# Nanobody mutations against a Chloroflexota ester cyclase

Target, a Chloroflexota ester cyclase or possibly one domain of it: MSNQQYKTIVRRVNEEAFSADGDLSVIDEFVAADLVDHTAPPHLQHGNASLKELALIWRRAFPDLKVTVHDIVAEDDLVVIAWSGGGTHLGELMGIPPTGKSGWMSGITFNRMQDGRIVERWGNNDQVGLFIQLGLMPAPAAG

Starting nanobody, numbered sequentially along the chain: DVQLQASGGGSVQAGGSLRLSCVASQNISSSNTMGWYRQVPGSQRERVALILDDLILYAGSVEGRFTISRDNAKNSIYLQMNNLKPEDSAVYYCRATLGETYWGQGTQVTVSS

Folding the sequences together gives this model.
């Protein structure tokens, strides 16, 4: 499979799953049933069903959620995306009541590919920046 | 509800060809995924070919022998299967996604040596 095909798959999965109007069934097609997702909370790190549940958690918290992939690179079986996403915090997010405020965060996510499916995900995102924007925490000291 | 009607299966000698067709009961955009899966008894369904916009994928075991195509005017996809081998014998299913996953009824392909 070409690097361009891998990039198309990874972009489609991330933008569709984590946008409120996206098609979650792309996860069935392009994410392995035995996915390992190191970006997720411990109880959601295994299986493509867990990725769907994670997407639904974020969509419920932000009913206007949108994720956009800005940059994408691929080499061999590895695809790396730089993305941003956000919306209006109108629902519960992992025990946090809605704030009514808008916010966004950026992230970098690595995706390992096998046979046209994502089999492993890892990376970082700026949840602290999002929480500051939502008024859930003060800005940290410059460091 | 989307209904998918698969056809074109049958028996053929090794090295022969078959063409599978799948017709959807309503319009399916090229931005929706359609594809072909196959299943041998006792195994999971495996993806054979997929089409989504300009993205076309094949299983490694069929690449170069099978060709998927889409005719949007007829709400159809096709699988041209050339140089068939006995290991291609399976029930073939078409699949489409429109927010949910829809499956057609299987069509049997039998390749004799």
């Amino acid at each position: 499979m070409s690097n361009q095909q891998y990039k198309t798959i990874v972009r489609r999965v991330n933008e569709e799953a984590f946008s409120a109007d996206g098609d979650l069934s792309v996860i069935d097609e392009f994410v392995a049933a035995d996915l390992v997702d190191h970006t997720a909370p411990p109880h959601l790190q295994h299986g493509n069903a867990s990725l769907k549940e994670l997407a639904l958690i974020w969509r419920r918290a932000f009913p206007d959620l949108k994720v956009t992939v800005h940059d994408i690179v691929a080499e061999d079986d590895l695809v790396v995306i730089a993305w941003s996403g956000g919306g209006t915090h109108l629902g519960e997010l992992m025990g946090i009541p809605p704030t009514g405020k808008s916010g966004w965060m950026s992230g970098i996510t690595f995706n390992r590919m096998q046979d046209g499916r994502i089999v492993e995900r890892w990376g970082n995102n700026d949840q602290v920046g999002l929480f500051i924007q939502l008024g859930l925490m003060p800005a940290p000291a410059a460091g | 509800d989307v209904q998918l009607q698969a056809s074109g299966g049958g028996s053929v000698q090794a090295g022969g060809s078959l063409r599978l067709s799948c017709v959807a009961s309503q319009n399916i955009s090229s931005s929706n995924t359609m594809g072909w899966y196959r299943q041998v008894p006792g195994s999971q369904r495996e993806r054979v070919a997929l089409i989504l916009d300009d993205l076309i994928l094949y299983a490694g075991s069929v690449e170069g022998r099978f060709t998927i195509s889409r005719d949007n005017a007829k709400n159809s996809i096709y699988l041209q299967m050339n140089n068939l081998k006995p290991e291609d014998s399976a029930v073939y299913y078409c699949r489409a996604t429109l927010g949910e996953t829809y499956w057609g009824q299987g069509t049997q392909v039998t390749v004799s040596s």

All structures and outcomes here are computed predictions, not binding measurements.

## 1. Positions 33, 53 and 55

This mutant changes threonine 33 to serine in CDR1, and aspartate 53 to serine and leucine 55 to isoleucine in CDR2. On the target, Thr33 packs against Glu29, Asp53 forms a salt bridge with Arg12, and Leu55 touches Gln5, Thr8 and Phe30. The mutant scores below the starting design and has no reliable pose. Removing the charge opposite Arg12 may contribute, but no mutation is isolated.

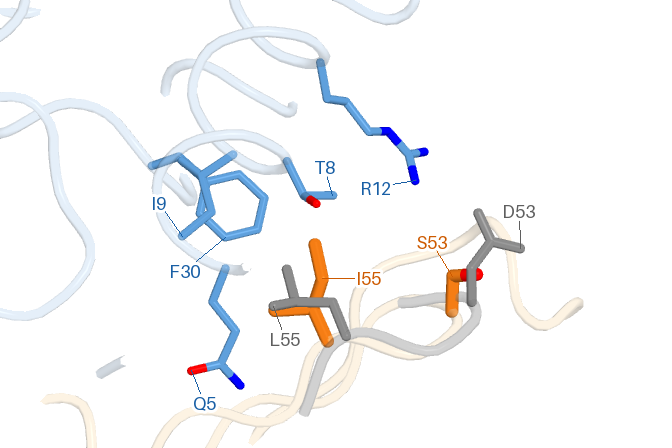
Leucine 55 to isoleucine and aspartate 53 to serine near target Gln5, Arg12 and Phe30, with old side chains gray, new ones orange and target residues blue. Here and below, any dashes link polar atoms that lie close in one sampled model; the text goes by what most predictions agree on, which may be fewer bonds.

## 2. Position 33

The mutation threonine 33 to asparagine alone replaces the side chain lying against target Glu29. The result is a predicted loss, with uncertain docking. A more polar, unbranched residue may fit this spot less well.

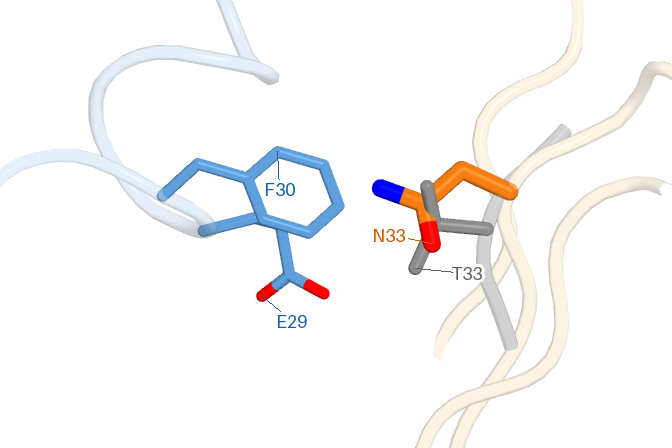
Threonine 33 to asparagine beside target Glu29 and Phe30.

## 3. Positions 30, 33 and 97

Serine 30 to lysine and threonine 33 to isoleucine in CDR1 accompany threonine 97 to leucine in CDR3. Ser30 has no stable contact, while Thr33 touches target Glu29 and Thr97 target Ser25. This combination is inferior by the score. Its placement is unresolved, so crowding by the larger side chains is only a possibility.

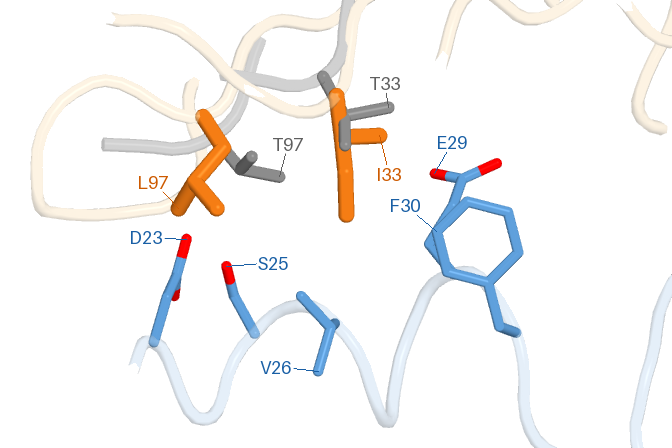
Threonines 97 and 33 to leucine and isoleucine, overlaid on the earlier pose near target Ser25 and Glu29.

## 4. Positions 50, 56 and 95

The mutations are leucine 50 to phenylalanine and isoleucine 56 to leucine in CDR2, and arginine 95 to lysine in CDR3. Leu50 rests on target Glu29 and Phe30, the Ile56 backbone hydrogen-bonds to target Gln5, and Arg95 pairs with Glu29. The mutant scores below the starting design. Although charge is conserved, no trustworthy pose emerges, and the cause cannot be assigned.

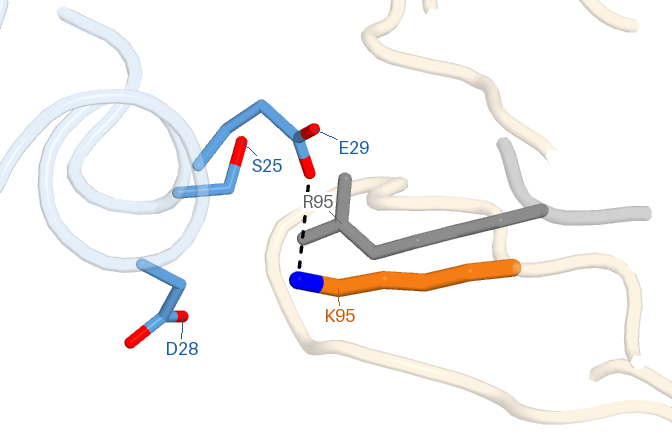
Arginine 95 to lysine near target Ser25, Asp28 and Glu29.

## 5. Position 52

In CDR2, leucine 52 to phenylalanine alters a residue packed against target Arg12 and Phe30. It is predicted to impair binding. The model cannot place the mutant with confidence, leaving the reason unclear.

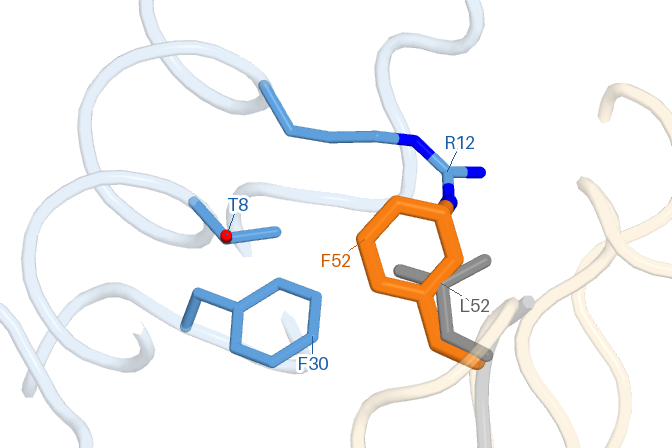
Leucine 52 to phenylalanine near target Thr8, Arg12 and Phe30.

## 6. Position 95

The mutation arginine 95 to phenylalanine replaces a salt-bridge partner of target Glu29. The modelled interface improves, making this the best design so far. Phe95 packs against Glu29, as now does framework Tyr37, which also gains a hydrogen bond to target Arg117; binder Thr33 loses its packing on Glu29. Framework Arg47 already pairs with that glutamate, so covering its aliphatic portion may be worth more than another charge.

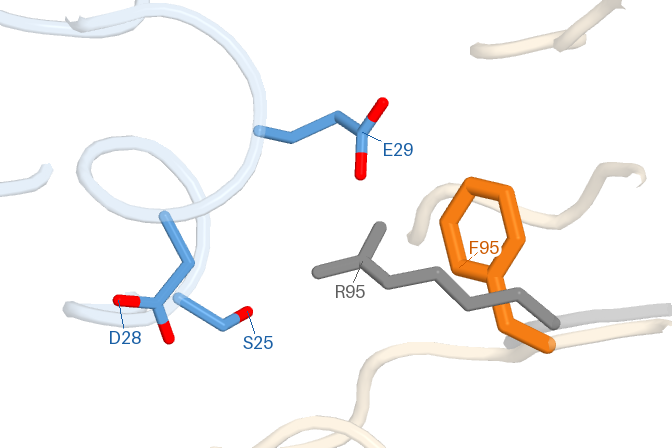
Arginine 95 to phenylalanine near target Ser25, Asp28 and Glu29.

## 7. Positions 50, 98 and 99

With Phe95 retained, leucine 50 to glutamine joins leucine 98 to arginine and glycine 99 to glutamine. Leu50 packs on target Glu29 and Phe30; in CDR3, Leu98 grazes target Asp23, and Gly99 skims Asp23 through Ser25. A large predicted loss follows, without a dependable pose. Polarity beside Phe30 or bulk at position 99 could be responsible.

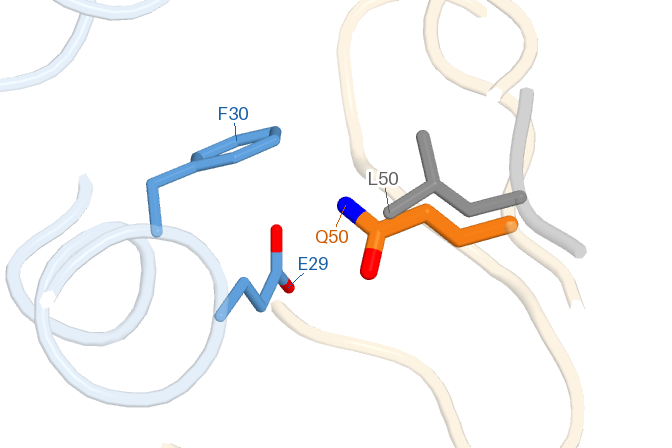
Leucine 50 to glutamine beside target Glu29 and Phe30.

## 8. Position 32

In CDR1, asparagine 32 to arginine changes a residue in marginal contact with target Asp23. The mutant scores far below the best design so far, and its docking is uncertain. Despite the nearby acid, a long cation may lack room or be repelled by target Arg12.

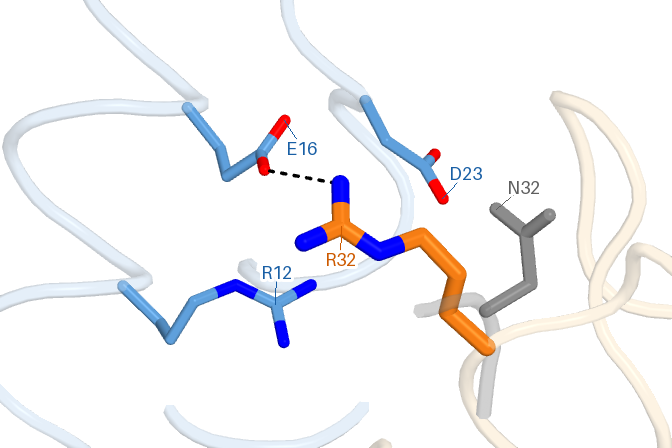
Asparagine 32 to arginine near target Arg12, Glu16 and Asp23.

## 9. Position 97

The mutation threonine 97 to glycine removes a side chain that now hydrogen-bonds to target Asp23 and packs on Ser25. It gives a predicted gain and is carried forward. Gly97 only brushes those residues, but binder Gly99 gains a backbone-to-backbone hydrogen bond with Ser25, and binder Thr101 bonds to target Asp28. Binder Leu55 trades target Thr8 for Ile9, while binder Arg47 releases the backbone of target Asp115 and Gly116. Removing the branched side chain may let CDR3 settle differently.

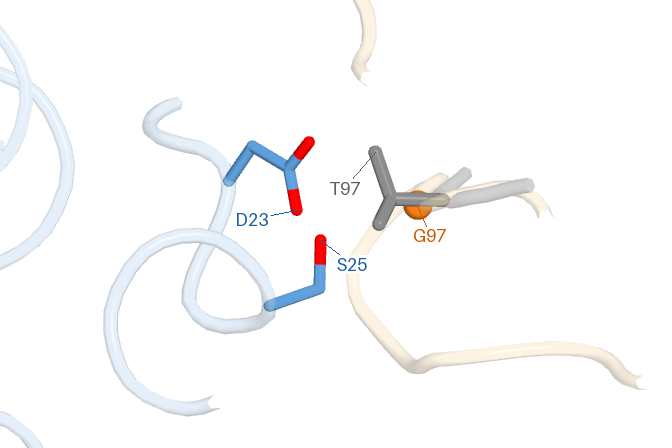
Threonine 97 to glycine near target Asp23 and Ser25.

## 10. Positions 53, 99 and 100

On the Phe95/Gly97 background, aspartate 53 to alanine is combined with glycine 99 to asparagine and glutamate 100 to asparagine. Asp53 pairs with target Arg12, the Gly99 backbone bonds to target Asp23 and Ser25, and Glu100 lightly touches both. The mutant is far inferior by the score and lacks a credible pose. Losing the salt bridge or glycine's flexibility might explain this.

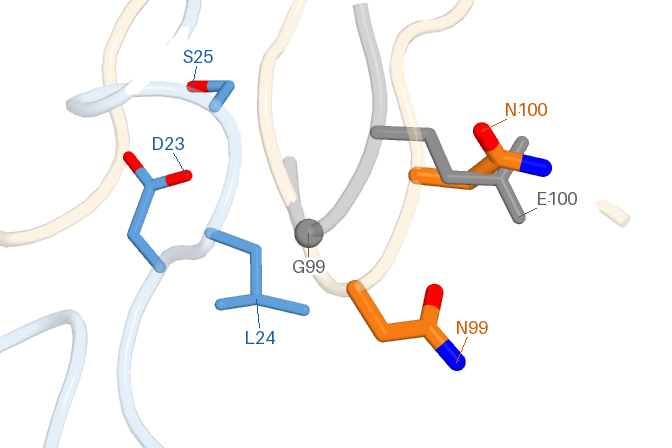
Glycine 99 and glutamate 100 to asparagine near target Asp23, Leu24 and Ser25.

## 11. Position 33

The mutation threonine 33 to asparagine recurs, with Thr33 now only grazing target Glu29 and Phe30. The predicted loss is large, and placement is again unreliable. Such faint contacts explain little; threonine may instead support the nanobody's local conformation.

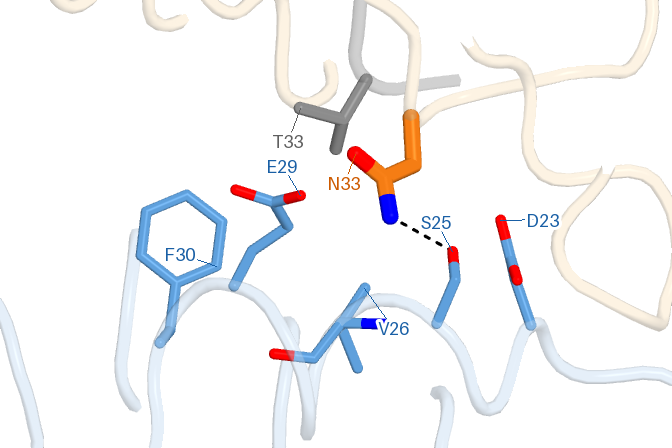
Threonine 33 to asparagine near target Val26, Glu29 and Phe30.

## 12. Position 57

In CDR2, leucine 57 to tyrosine changes a residue resting on target Met1. This mutant scores well below the best design so far. No convincing pose is found, though the ring may be too bulky beside the target's N-terminus.

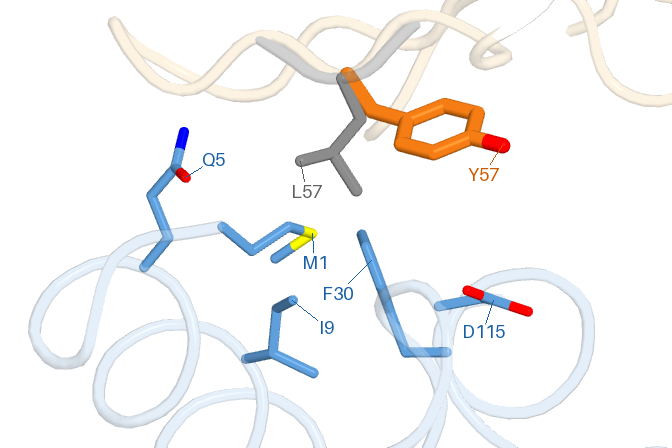
Leucine 57 to tyrosine, overlaid on the earlier pose near target Met1, Gln5 and Ile9.

## 13. Positions 52, 97 and 98

This mutant combines leucine 52 to tryptophan, glycine 97 to arginine and leucine 98 to lysine. Leu52 packs on target Arg12 and Phe30, while Gly97 and Leu98 skim target Asp23 and Ser25. The modelled interface improves greatly, and all three mutations are kept.

Trp52 retains leucine's contacts, reaches target Val13 and Val26, and hydrogen-bonds to Arg12 through the backbone. Arg97 lies along target Ser25, Asp28 and Glu29, forming a salt bridge with the last; Lys98 remains peripheral. Elsewhere, binder Thr33 gains packing on Phe30, while binder Ser31 and Gly99 lose their bonds to Arg12 and Ser25, respectively. Broader hydrophobic coverage and charge pairing plausibly help, although neither is isolated. Given the phenylalanine result, aromaticity at position 52 seems insufficient by itself.

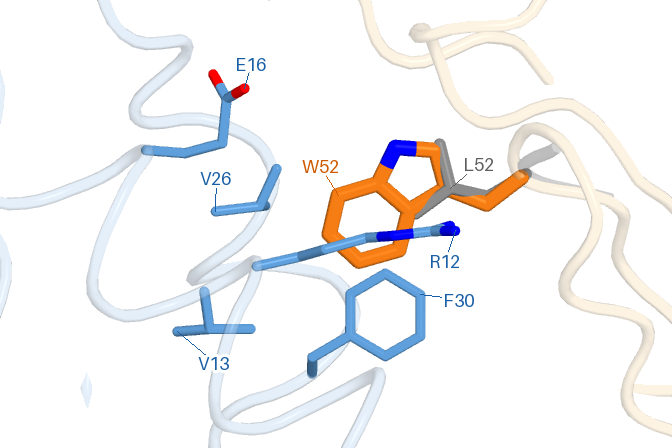
Leucine 52 to tryptophan among target Arg12, Val13, Val26 and Phe30.

## 14. Position 99

The mutation glycine 99 to leucine adds a side chain where the binder's backbone bonds to target Asp23. It is predicted to impair binding substantially. Leu99 keeps the bond and packs on Asp23, but binder Thr33 loses target Phe30 and Trp52 loses target Val13. The added bulk may shift the nanobody away from this hydrophobic patch.

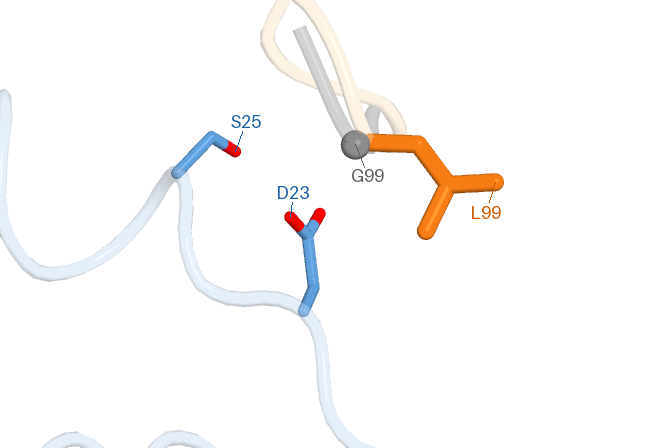
Glycine 99 to leucine near target Asp23 and Ser25.

## 15. Position 54

In CDR2, aspartate 54 to asparagine neutralizes a residue now salt-bridged to target Arg12. The modelled interface deteriorates. Asn54 makes no lasting contact, and packing is lost between Trp52 and target Val13 and between Leu57 and target Gln5. Because the shape hardly changes, the charge probably helps anchor the loop.

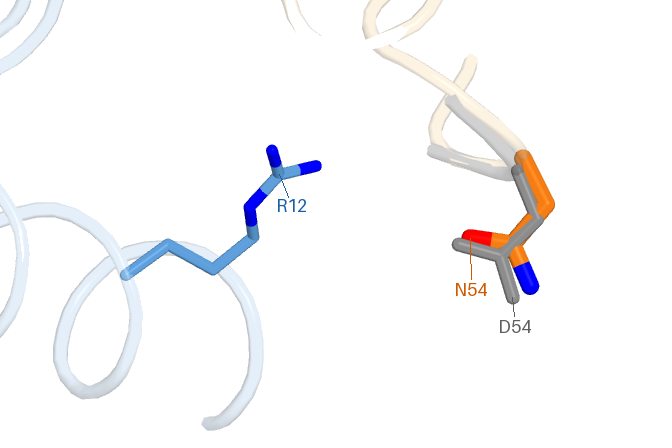
Aspartate 54 to asparagine beside target Arg12.

## 16. Positions 52, 53 and 97

The mutations are tryptophan 52 to leucine, aspartate 53 to glutamate and arginine 97 to leucine. On the target, Trp52 covers Arg12, Val13, Val26 and Phe30, Asp53 pairs with Arg12, and Arg97 with Glu29. The mutant scores far below the best design so far. Glu53 preserves its salt bridge, but Leu52 no longer reaches the valines, and Leu97 packs on Ser25 and Glu29 without a charge. Binder Asp54 also loses Arg12. This is consistent with roles for Trp52 and Arg97, without separating them.

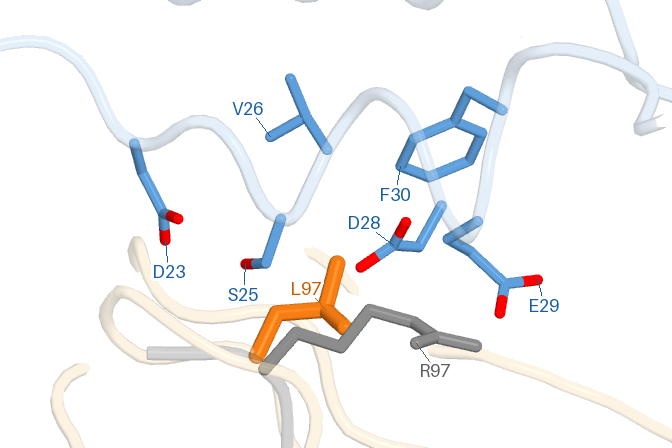
Arginine 97 to leucine near target Ser25, Asp28 and Glu29.

## Overall best design and target preferences

Mutant 13 is the overall best, with Trp52, Phe95, Arg97 and Lys98. Its interface is confidently modelled, and it scores far above the start.

Final sequence: DVQLQASGGGSVQAGGSLRLSCVASQNISSSNTMGWYRQVPGSQRERVALIWDDLILYAGSVEGRFTISRDNAKNSIYLQMNNLKPEDSAVYYCFARKGETYWGQGTQVTVSS

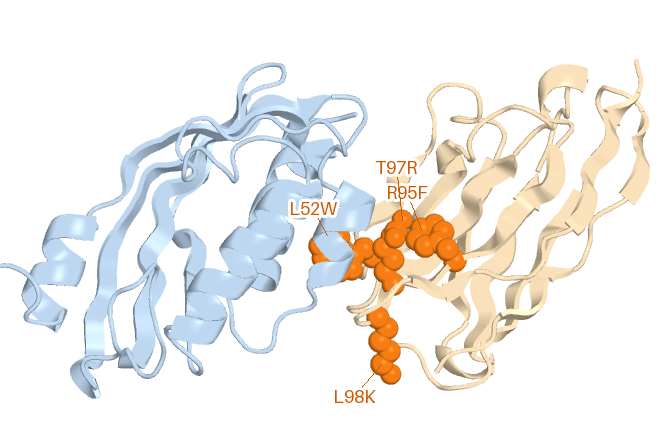
The final complex, with the target pale blue, the nanobody pale orange and the side chains changed from the start as orange spheres.

The predictions favor acidic Asp53 and Asp54 facing target Arg12, with Trp52 spanning the adjacent Val13, Val26 and Phe30. Around target Glu29, they favor packing from binder Phe95, Leu50 and Tyr37, together with salt bridges from Arg47 and Arg97. Support for Trp52 and Arg97 comes only from combined mutations, and Lys98 has no evident role. The binder's Leu55 and Leu57 provide aliphatic cover near the target's N-terminus, while Thr33 against target Phe30 and Gly99 beside target Asp23 are best kept small.

The predictions disfavor neutralizing Asp54, enlarging Gly99, and introducing arginine at binder position 32, asparagine at 33, phenylalanine at 52 or tyrosine at 57.